Engineer: The target is a DHHA1 domain-containing protein from Helicobacter pylori: MGISGLVANNFLKKYSFNRSLCIYRDNKDGYGGSARGDRNFLSQIKTIPLIQAGGHEEAFGLSFAKEDFKKVIKSLQAL

The starting antibody Fv, heavy chain (HC) and light chain (LC), is: VH: QVQLVESGGGVVQPGGSLRLSCAASGFTFSGYNMHWVRQVPGKGLEWVAIIWFGGGDKYYADSVQGRFTISRDNSKKTLFLRMNSLRAEDTAVYYCAKEKRYSRVIAYWGQGTLVTVSS VL: DIQMTQSPSTLSASVGDRVTITCRASQGVSIYVAWYQQKPGKAPKLLIYKTDKLASGVPSRFSGSGSGTEFTLTITSLQPEDFATYYCQQGNLVYTFGQGTKVEIK

Folding the sequences together gives this model.
């Protein structure tokens, strides 16, 4: 099950009961995000080379530059 | 009013070890990638290491890989560099540095601490 | 590690001159190229980030450009305070500085 889309200035995606993320425009330079997940979700997000991610397996942050938005969103939708 | 204050520099013999510390204030420390950068007096800048926000991934310059370890204590707002197997070419001023978010660039630098490796 | 090679190593110029410094990467890099100014005894100061974006408080006479493996810092009317050493930097997982360009008074 997955729910995704752009809502106002946010991208929201629920990949499963235990995996979800929210991305928001932080400032003129880039996007921040938060995620909830399990053991391997953080590792999966880190396979996207334009994203920097860190935190705990169950809850972690992510970030990427404004210029990478389209590529990042496409990659996140394909997960 | 970002402030980065390095300490722990000094004189050490080749093969020795040192641990550098950097006290950070004026920003939410845990949310930023942090760096060590060094500069031999009168010479150019050399990037040494990065640790990602959240205490995550670490990356090193080839010249220090396997000998240096970057770490952070987010509760104490402190960045560390443990330097082992020191060589003469490691002699430099070491800067603690804060990355500008979303830009992969260093916007704020400390004053530096001098490490001298000599017999 | 990606090598960043600056040219020239030293540049002599007069106040009012247009100055151009080039940085070449050993392989293609993305937009994450920065330029720094450093004066003796001081920590470096950020001038340009993301190839062409001016950092806060930096005069508009500074500009950056480039893509792929070739990047340029330009000063369009050199001022007395601009005599300094300049460094380019690429950022990815591993970061690399160029070796520096010293801009001296002619």
């Amino acid at each position: 099950m997955g729910i995704s889309g752009l809502v106002a200035n946010n991208f929201l995606k629920k990949y499963s009961f235990n995996r979800s993320l929210c991305i928001y425009r932080d400032n003129k330079d880039g996007y921040g995000g938060s995620a909830r997940g399990d053991r391997n979700f953080l590792s999966q997000i880190k396979t996207i080379p334009l994203i920097q991610a860190g935190g705990h397996e169950e809850a972690f942050g992510l970030s990427f530059a404004k210029e990478d938005f389209k590529k990042v969103i496409k990659s996140l939708q394909a997960l | 009013q970002v402030q980065l204050v390095e300490s722990g520099g000094g004189v050490v013999q080749p093969g020795g070890s040192l641990r550098l510390s950097c006290a950070a204030s004026g920003f939410t420390f845990s949310g930023y990638n942090m760096h060590w950068v060094r500069q031999v007096p009168g010479k150019g800048l050399e990037w040494v290491a990065i640790i990602w926000f959240g205490g995550g991934d670490k990356y090193y310059a080839d010249s220090v890989q396997g000998r240096f370890t970057i770490s952070r204590d987010n509760s104490k707002k402190t960045l560390f560099l443990r330097m082992n197997s020191l060589r003469a070419e490691d002699t430099a001023v070491y800067y603690c540095a804060k990355e500008k978010r979303y830009s992969r660039v260093i916007a704020y630098w400390g004053q530096g601490t001098l490490v001298t490796v000599s017999s | 590690d990606i090598q960043m090679t600056q040219s020239p190593s030293t540049l002599s110029a007069s106040v009012g001159d247009r100055v151009t410094i080039t940085c070449r990467a050993s392989q293609g890099v993305s937009i994450y190229v920065a330029w720094y100014q450093q004066k003796p005894g001081k920590a470096p100061k950020l001038l340009i980030y993301k190839t062409d974006k001016l950092a806060s408080g930096v005069p508009s006479r500074f500009s950056g450009s480039g893509s792929g493996t070739e990047f340029t810092l330009t000063i369009t009317s050199l001022q007395p305070e601009d005599f300094a050493t300049y460094y380019c930097q690429q950022g990815n997982l591993v970061y690399t500085f160029g070796q520096g360009t010293k801009v001296e008074i002619k």

Numbering runs sequentially along each chain. Where is the site?

Analyst: The HC loops meet target strands around D26, Q52 and G61–A65, while the LC faces target E67 and D68. Every structure and binding outcome here is computed, and none is measured.

Engineer: HC G54, in CDR-H2, only grazes target G55. Should G54L be considered a predicted gain-of-binding variant?

Analyst: Yes, a large gain, and it becomes the baseline. Leucine packs against target A53, G61 and L62, while HC F53 gives up contacts. These small or nonpolar residues probably offer a surface that glycine leaves uncovered.

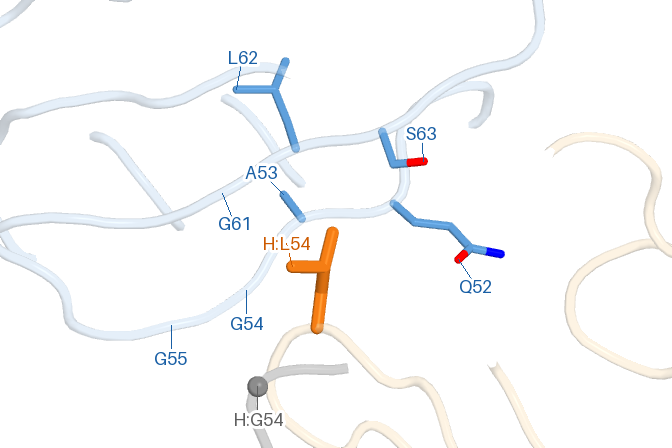
HC G54L beside target A53, G61 and L62, with the old side chain gray, the new orange and the target blue. Each close-up shows one of several predicted models, with close polar atoms joined by dashes; the text follows the consensus of the predictions, so the two can differ.

Engineer: HC Y102, in CDR-H3, hydrogen-bonds to target D26 and packs on D26, D29–Y31, F64 and A65. Could Y102M weaken the predicted interaction?

Analyst: Yes, severely. No reliable pose emerges. Methionine lacks both ring and hydroxyl, which probably anchor this loop.

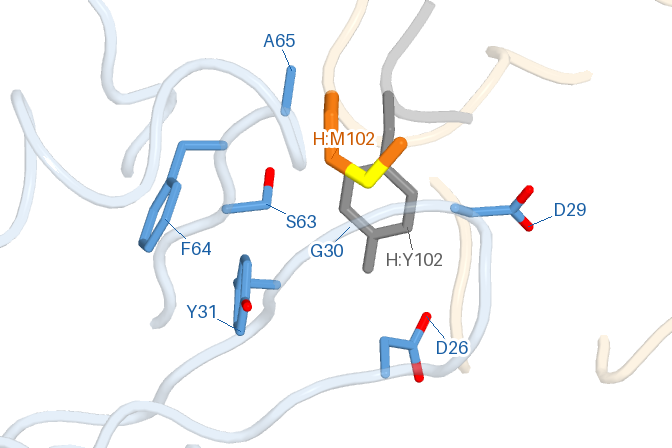
HC Y102M with target D26, Y31 and F64.

Engineer: HC R104 sits loosely by target P49, L50 and D68, and LC K53 by target E67. Is HC Y102F/R104M with LC K53D expected to enhance or reduce affinity?

Analyst: Expected to reduce it greatly, with the docking uncertain. Phenylalanine cannot hydrogen-bond to target D26, and aspartate may repel target E67, but the three edits cannot be separated.

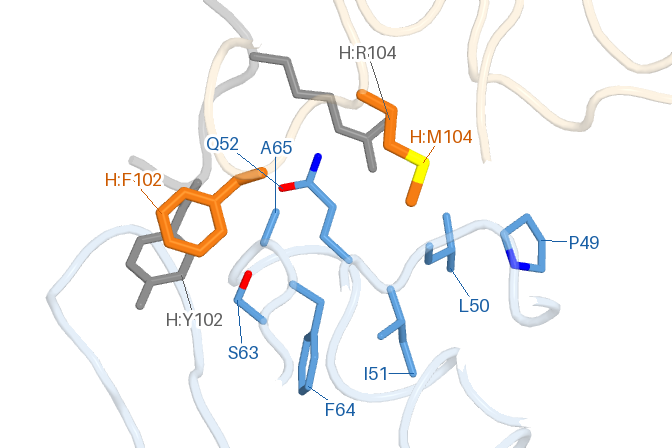
HC Y102F/R104M with target P49, L50 and F64.

Engineer: Would HC Y102W, a larger ring at that D26 contact, be predicted to mature affinity?

Analyst: No, predicted affinity erodes sharply, and the complex is poorly defined. Aromaticity seems insufficient; size and donor placement probably matter too.

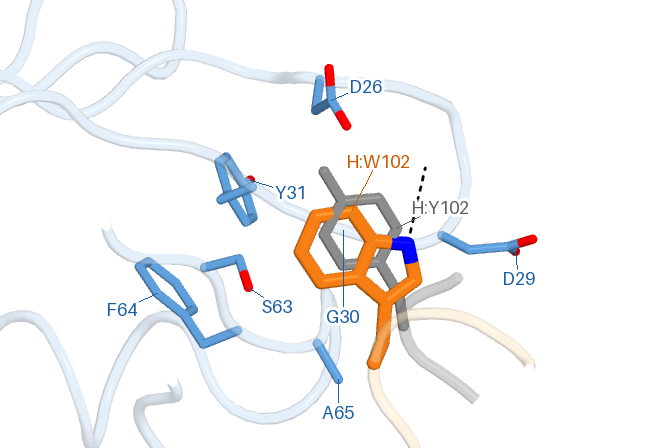
HC Y102W with target D26, Y31 and F64.

Engineer: HC R101 forms a salt bridge with target D26. True or false: R101F would cost predicted binding.

Analyst: True, a great deal, and the model finds no convincing placement. Phenylalanine cannot pair with the carboxylate, suggesting that this charge matters.

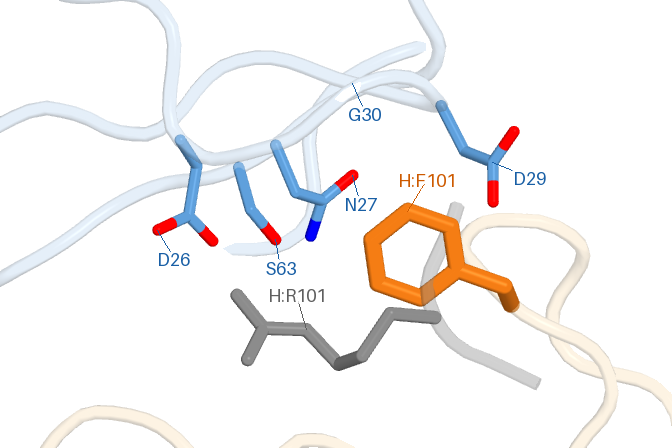
HC R101F with target D26, N27 and D29.

Engineer: HC N33, in CDR-H1, hydrogen-bonds to target Q52. Would N33P be expected to outcompete the baseline?

Analyst: No, it would plausibly lose badly, with no dependable pose. Proline removes the bonding amide and may also distort the backbone.

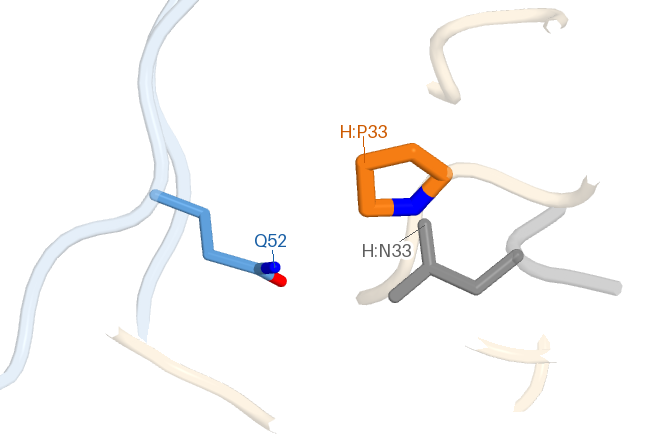
HC N33P with target Q52.

Engineer: HC W52 rests on target Q52, HC L54 covers target A53, G61 and L62, and LC K53 skims target E67. Is HC W52Q/L54I with LC K53R a predicted gain-of-binding variant?

Analyst: No, it loses predicted binding. Isoleucine adds target G54 and S63, and arginine pairs with target E67, but glutamine makes little contact and HC K100 loses its salt bridge to target D29. Losing the ring may outweigh the additions, though no edit is isolated.

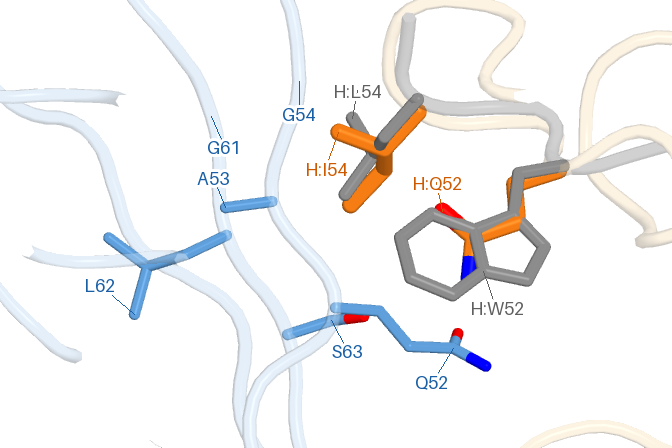
HC W52Q/L54I with target Q52, A53 and L62.

Engineer: HC G55 lies lightly against target G54 and G55. Could G55S weaken the modelled interaction?

Analyst: Yes, it likely does. Serine makes only glancing contacts. The neighboring backbone gains hydrogen bonds to target Q52, while the HC K100 salt bridge disappears. The contacts give no clear explanation; the turn may prefer glycine's flexibility.

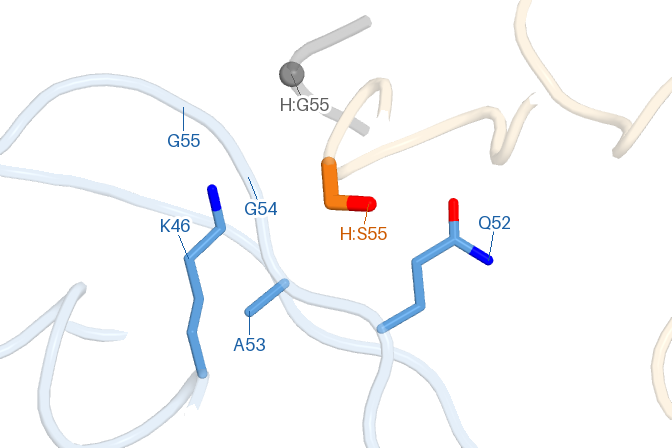
HC G55S with target K46, Q52 and G54.

Engineer: Is HC W52L, replacing the ring on target Q52, expected to enhance or reduce affinity?

Analyst: Expected to reduce it. Leucine merely brushes target A53, so hydrophobicity apparently cannot substitute for a broad, flat face.

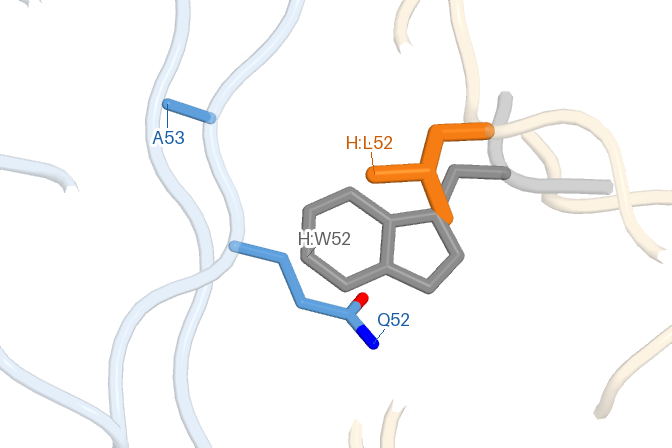
HC W52L with target Q52 and A53.

Engineer: Would HC W52A, at the same contact, be predicted to mature affinity?

Analyst: No, predicted affinity falls steeply. Alanine keeps no steady contact, and the hydrogen bond from HC N33 to target Q52 goes too. The ring may support that neighboring interaction.

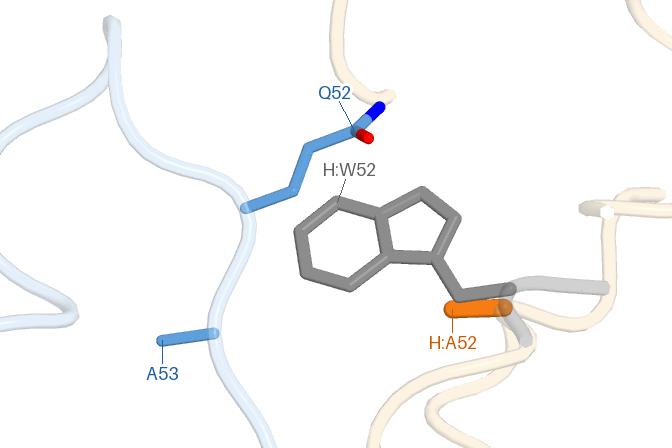
HC W52A with target Q52 and A53.

Engineer: HC Y102 holds target D26, LC I31 packs on target E67, and framework LC Y49 has no stable contact. True or false: HC Y102H with LC I31Y/Y49R would cost predicted binding.

Analyst: True, predicted binding drops. Histidine keeps the bond to target D26 and adds one to S63, but leaves A65. The new tyrosine bonds to target D68 and the arginine pairs with E67, while LC Y32 stops packing on D68. Extra polar contacts may not repay lost packing, but the blame cannot be assigned.

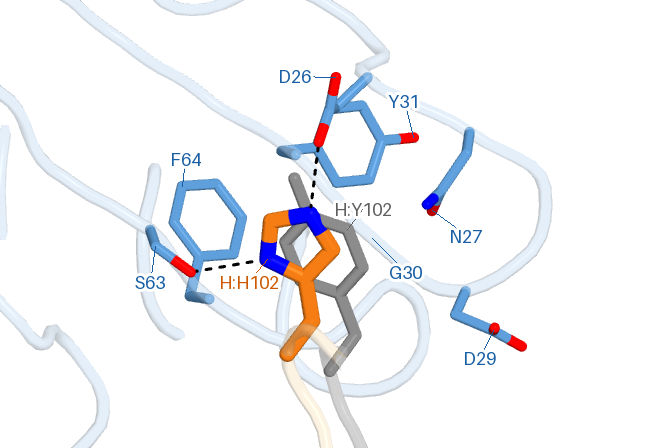
HC Y102H with target D26, S63 and F64.

Engineer: HC W52 and L54 cover target Q52 and the patch around G61, while LC N92, in CDR-L3, has no lasting contact. Would HC W52Y/L54I with LC N92L be expected to outcompete the baseline?

Analyst: Yes, plausibly, and it becomes the baseline. Tyrosine packs on target Q52 and A53, isoleucine on G54 and G61–S63, and leucine on P49. HC D57 and Y59 gain hydrogen bonds to target G55 and K46, respectively, although the HC K100 salt bridge is lost. Keeping a ring while extending nonpolar contact may explain it, but the credit belongs to the set.

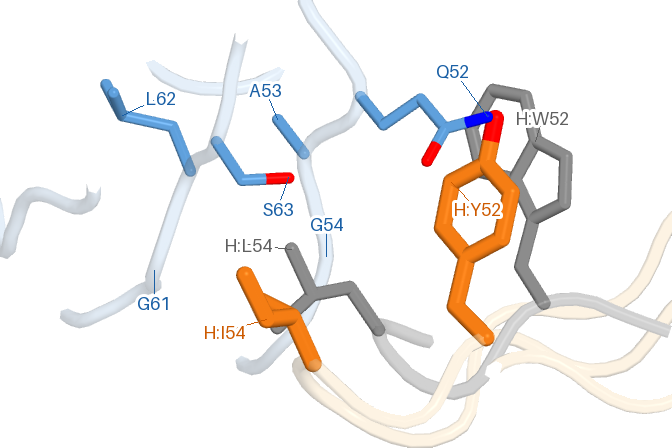
HC W52Y/L54I with target Q52, A53 and L62.

Engineer: LC Y32 hydrogen-bonds to and packs on target D68. HC G55 still grazes the target, and HC Y102 holds target D26. Is HC G55S/Y102R with LC Y32S a predicted gain-of-binding variant?

Analyst: No, the predicted loss is large and the pose unresolved. Removing both tyrosines probably strips away packing, and G55S is already unfavorable alone on the previous baseline.

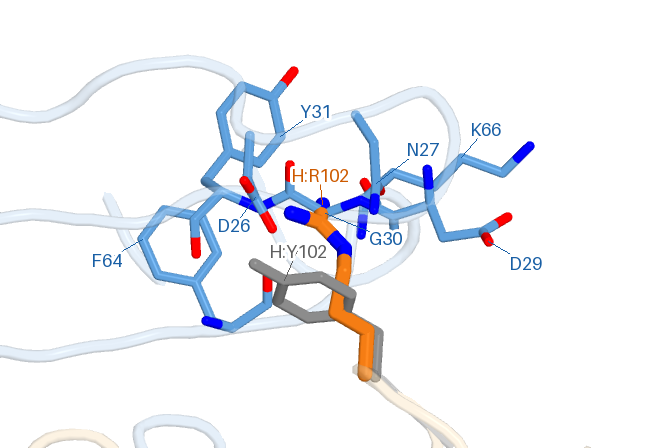
HC Y102R, laid onto the baseline pose, with target D26, D29 and Y31.

Engineer: HC R104 now hydrogen-bonds to the backbone of target P49 and L50 and packs on L50 and Q52. Could HC G55Q/R104Y with LC Y32L, which also changes the glycine turn and the D68 contact, weaken predicted binding?

Analyst: Yes, heavily, leaving no trustworthy pose. Tyrosine probably cannot reproduce arginine's backbone bonds, and leucine cannot hydrogen-bond to target D68. Any of the three edits could contribute.

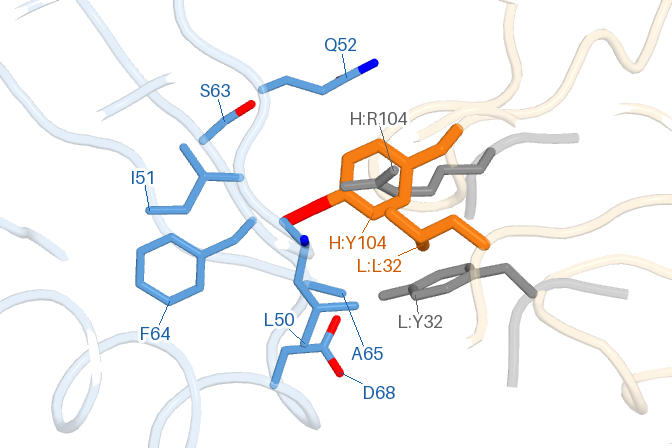
HC R104Y and LC Y32L with target L50, Q52 and D68.

Engineer: Is LC Y32R alone, facing target D68, expected to enhance or reduce affinity?

Analyst: Expected to reduce it greatly. Arginine forms a salt bridge with target D68, but the packing goes, as do hydrogen bonds from HC Y59 to target K46 and LC Y95 to target Q52. The ring's shape seems to matter more than complementary charge.

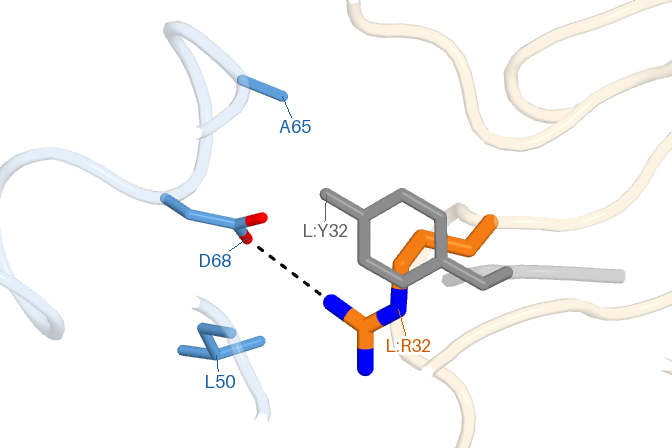
LC Y32R with target L50, A65 and D68.

Engineer: Would HC Y102L with LC I31V/Y32S, at the contacts with target D26, E67 and D68, be predicted to mature affinity?

Analyst: No, predicted affinity erodes drastically and the pose shifts. Leucine packs on target S63–A65 without bonding to D26, and both new LC residues lose touch with the target. Together, the smaller side chains probably leave the antibody poorly anchored.

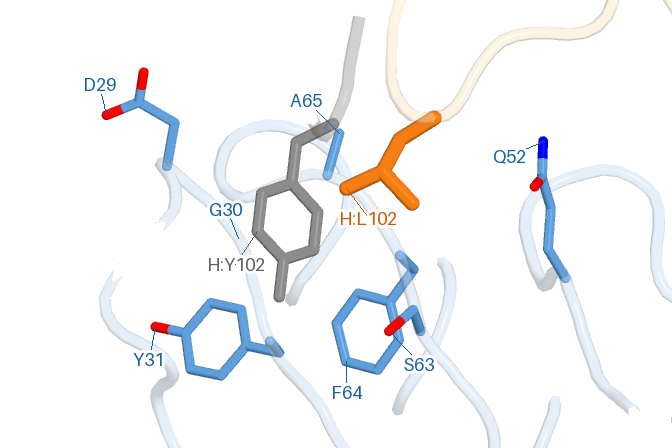
HC Y102L with target S63, F64 and A65.

Engineer: Which design is best overall?

Analyst: The one carrying HC W52Y/G54I and LC N92L relative to the start, with far better predicted binding and a confidently modelled interface: VH: QVQLVESGGGVVQPGGSLRLSCAASGFTFSGYNMHWVRQVPGKGLEWVAIIYFIGGDKYYADSVQGRFTISRDNSKKTLFLRMNSLRAEDTAVYYCAKEKRYSRVIAYWGQGTLVTVSS VL: DIQMTQSPSTLSASVGDRVTITCRASQGVSIYVAWYQQKPGKAPKLLIYKTDKLASGVPSRFSGSGSGTEFTLTITSLQPEDFATYYCQQGLLVYTFGQGTKVEIK

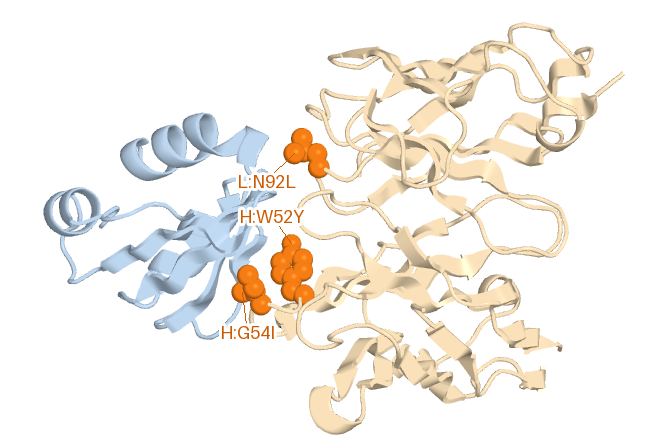
The final complex, with the target pale blue, the binder pale orange and changed side chains as orange spheres.

Engineer: What does this target want from a binder?

Analyst: The predictions favor HC R101 and Y102 at target D26, supplying a positive charge and a hydrogen-bonding ring. Around target Q52, they favor the amide of HC N33 and an aromatic residue at HC 52. HC 54 suits a branched hydrophobic side chain against target G61 and L62, with glycine kept at HC 55. LC Y32 is favored at target D68. HC R104 on the target backbone and LC L92 on target P49 also belong to the best interface, though neither is tested alone.

The predictions disfavor replacing HC Y102, shrinking HC 52 to a nonaromatic residue, putting proline at HC 33, and trading a well-packed ring for a salt bridge merely because the target residue is acidic.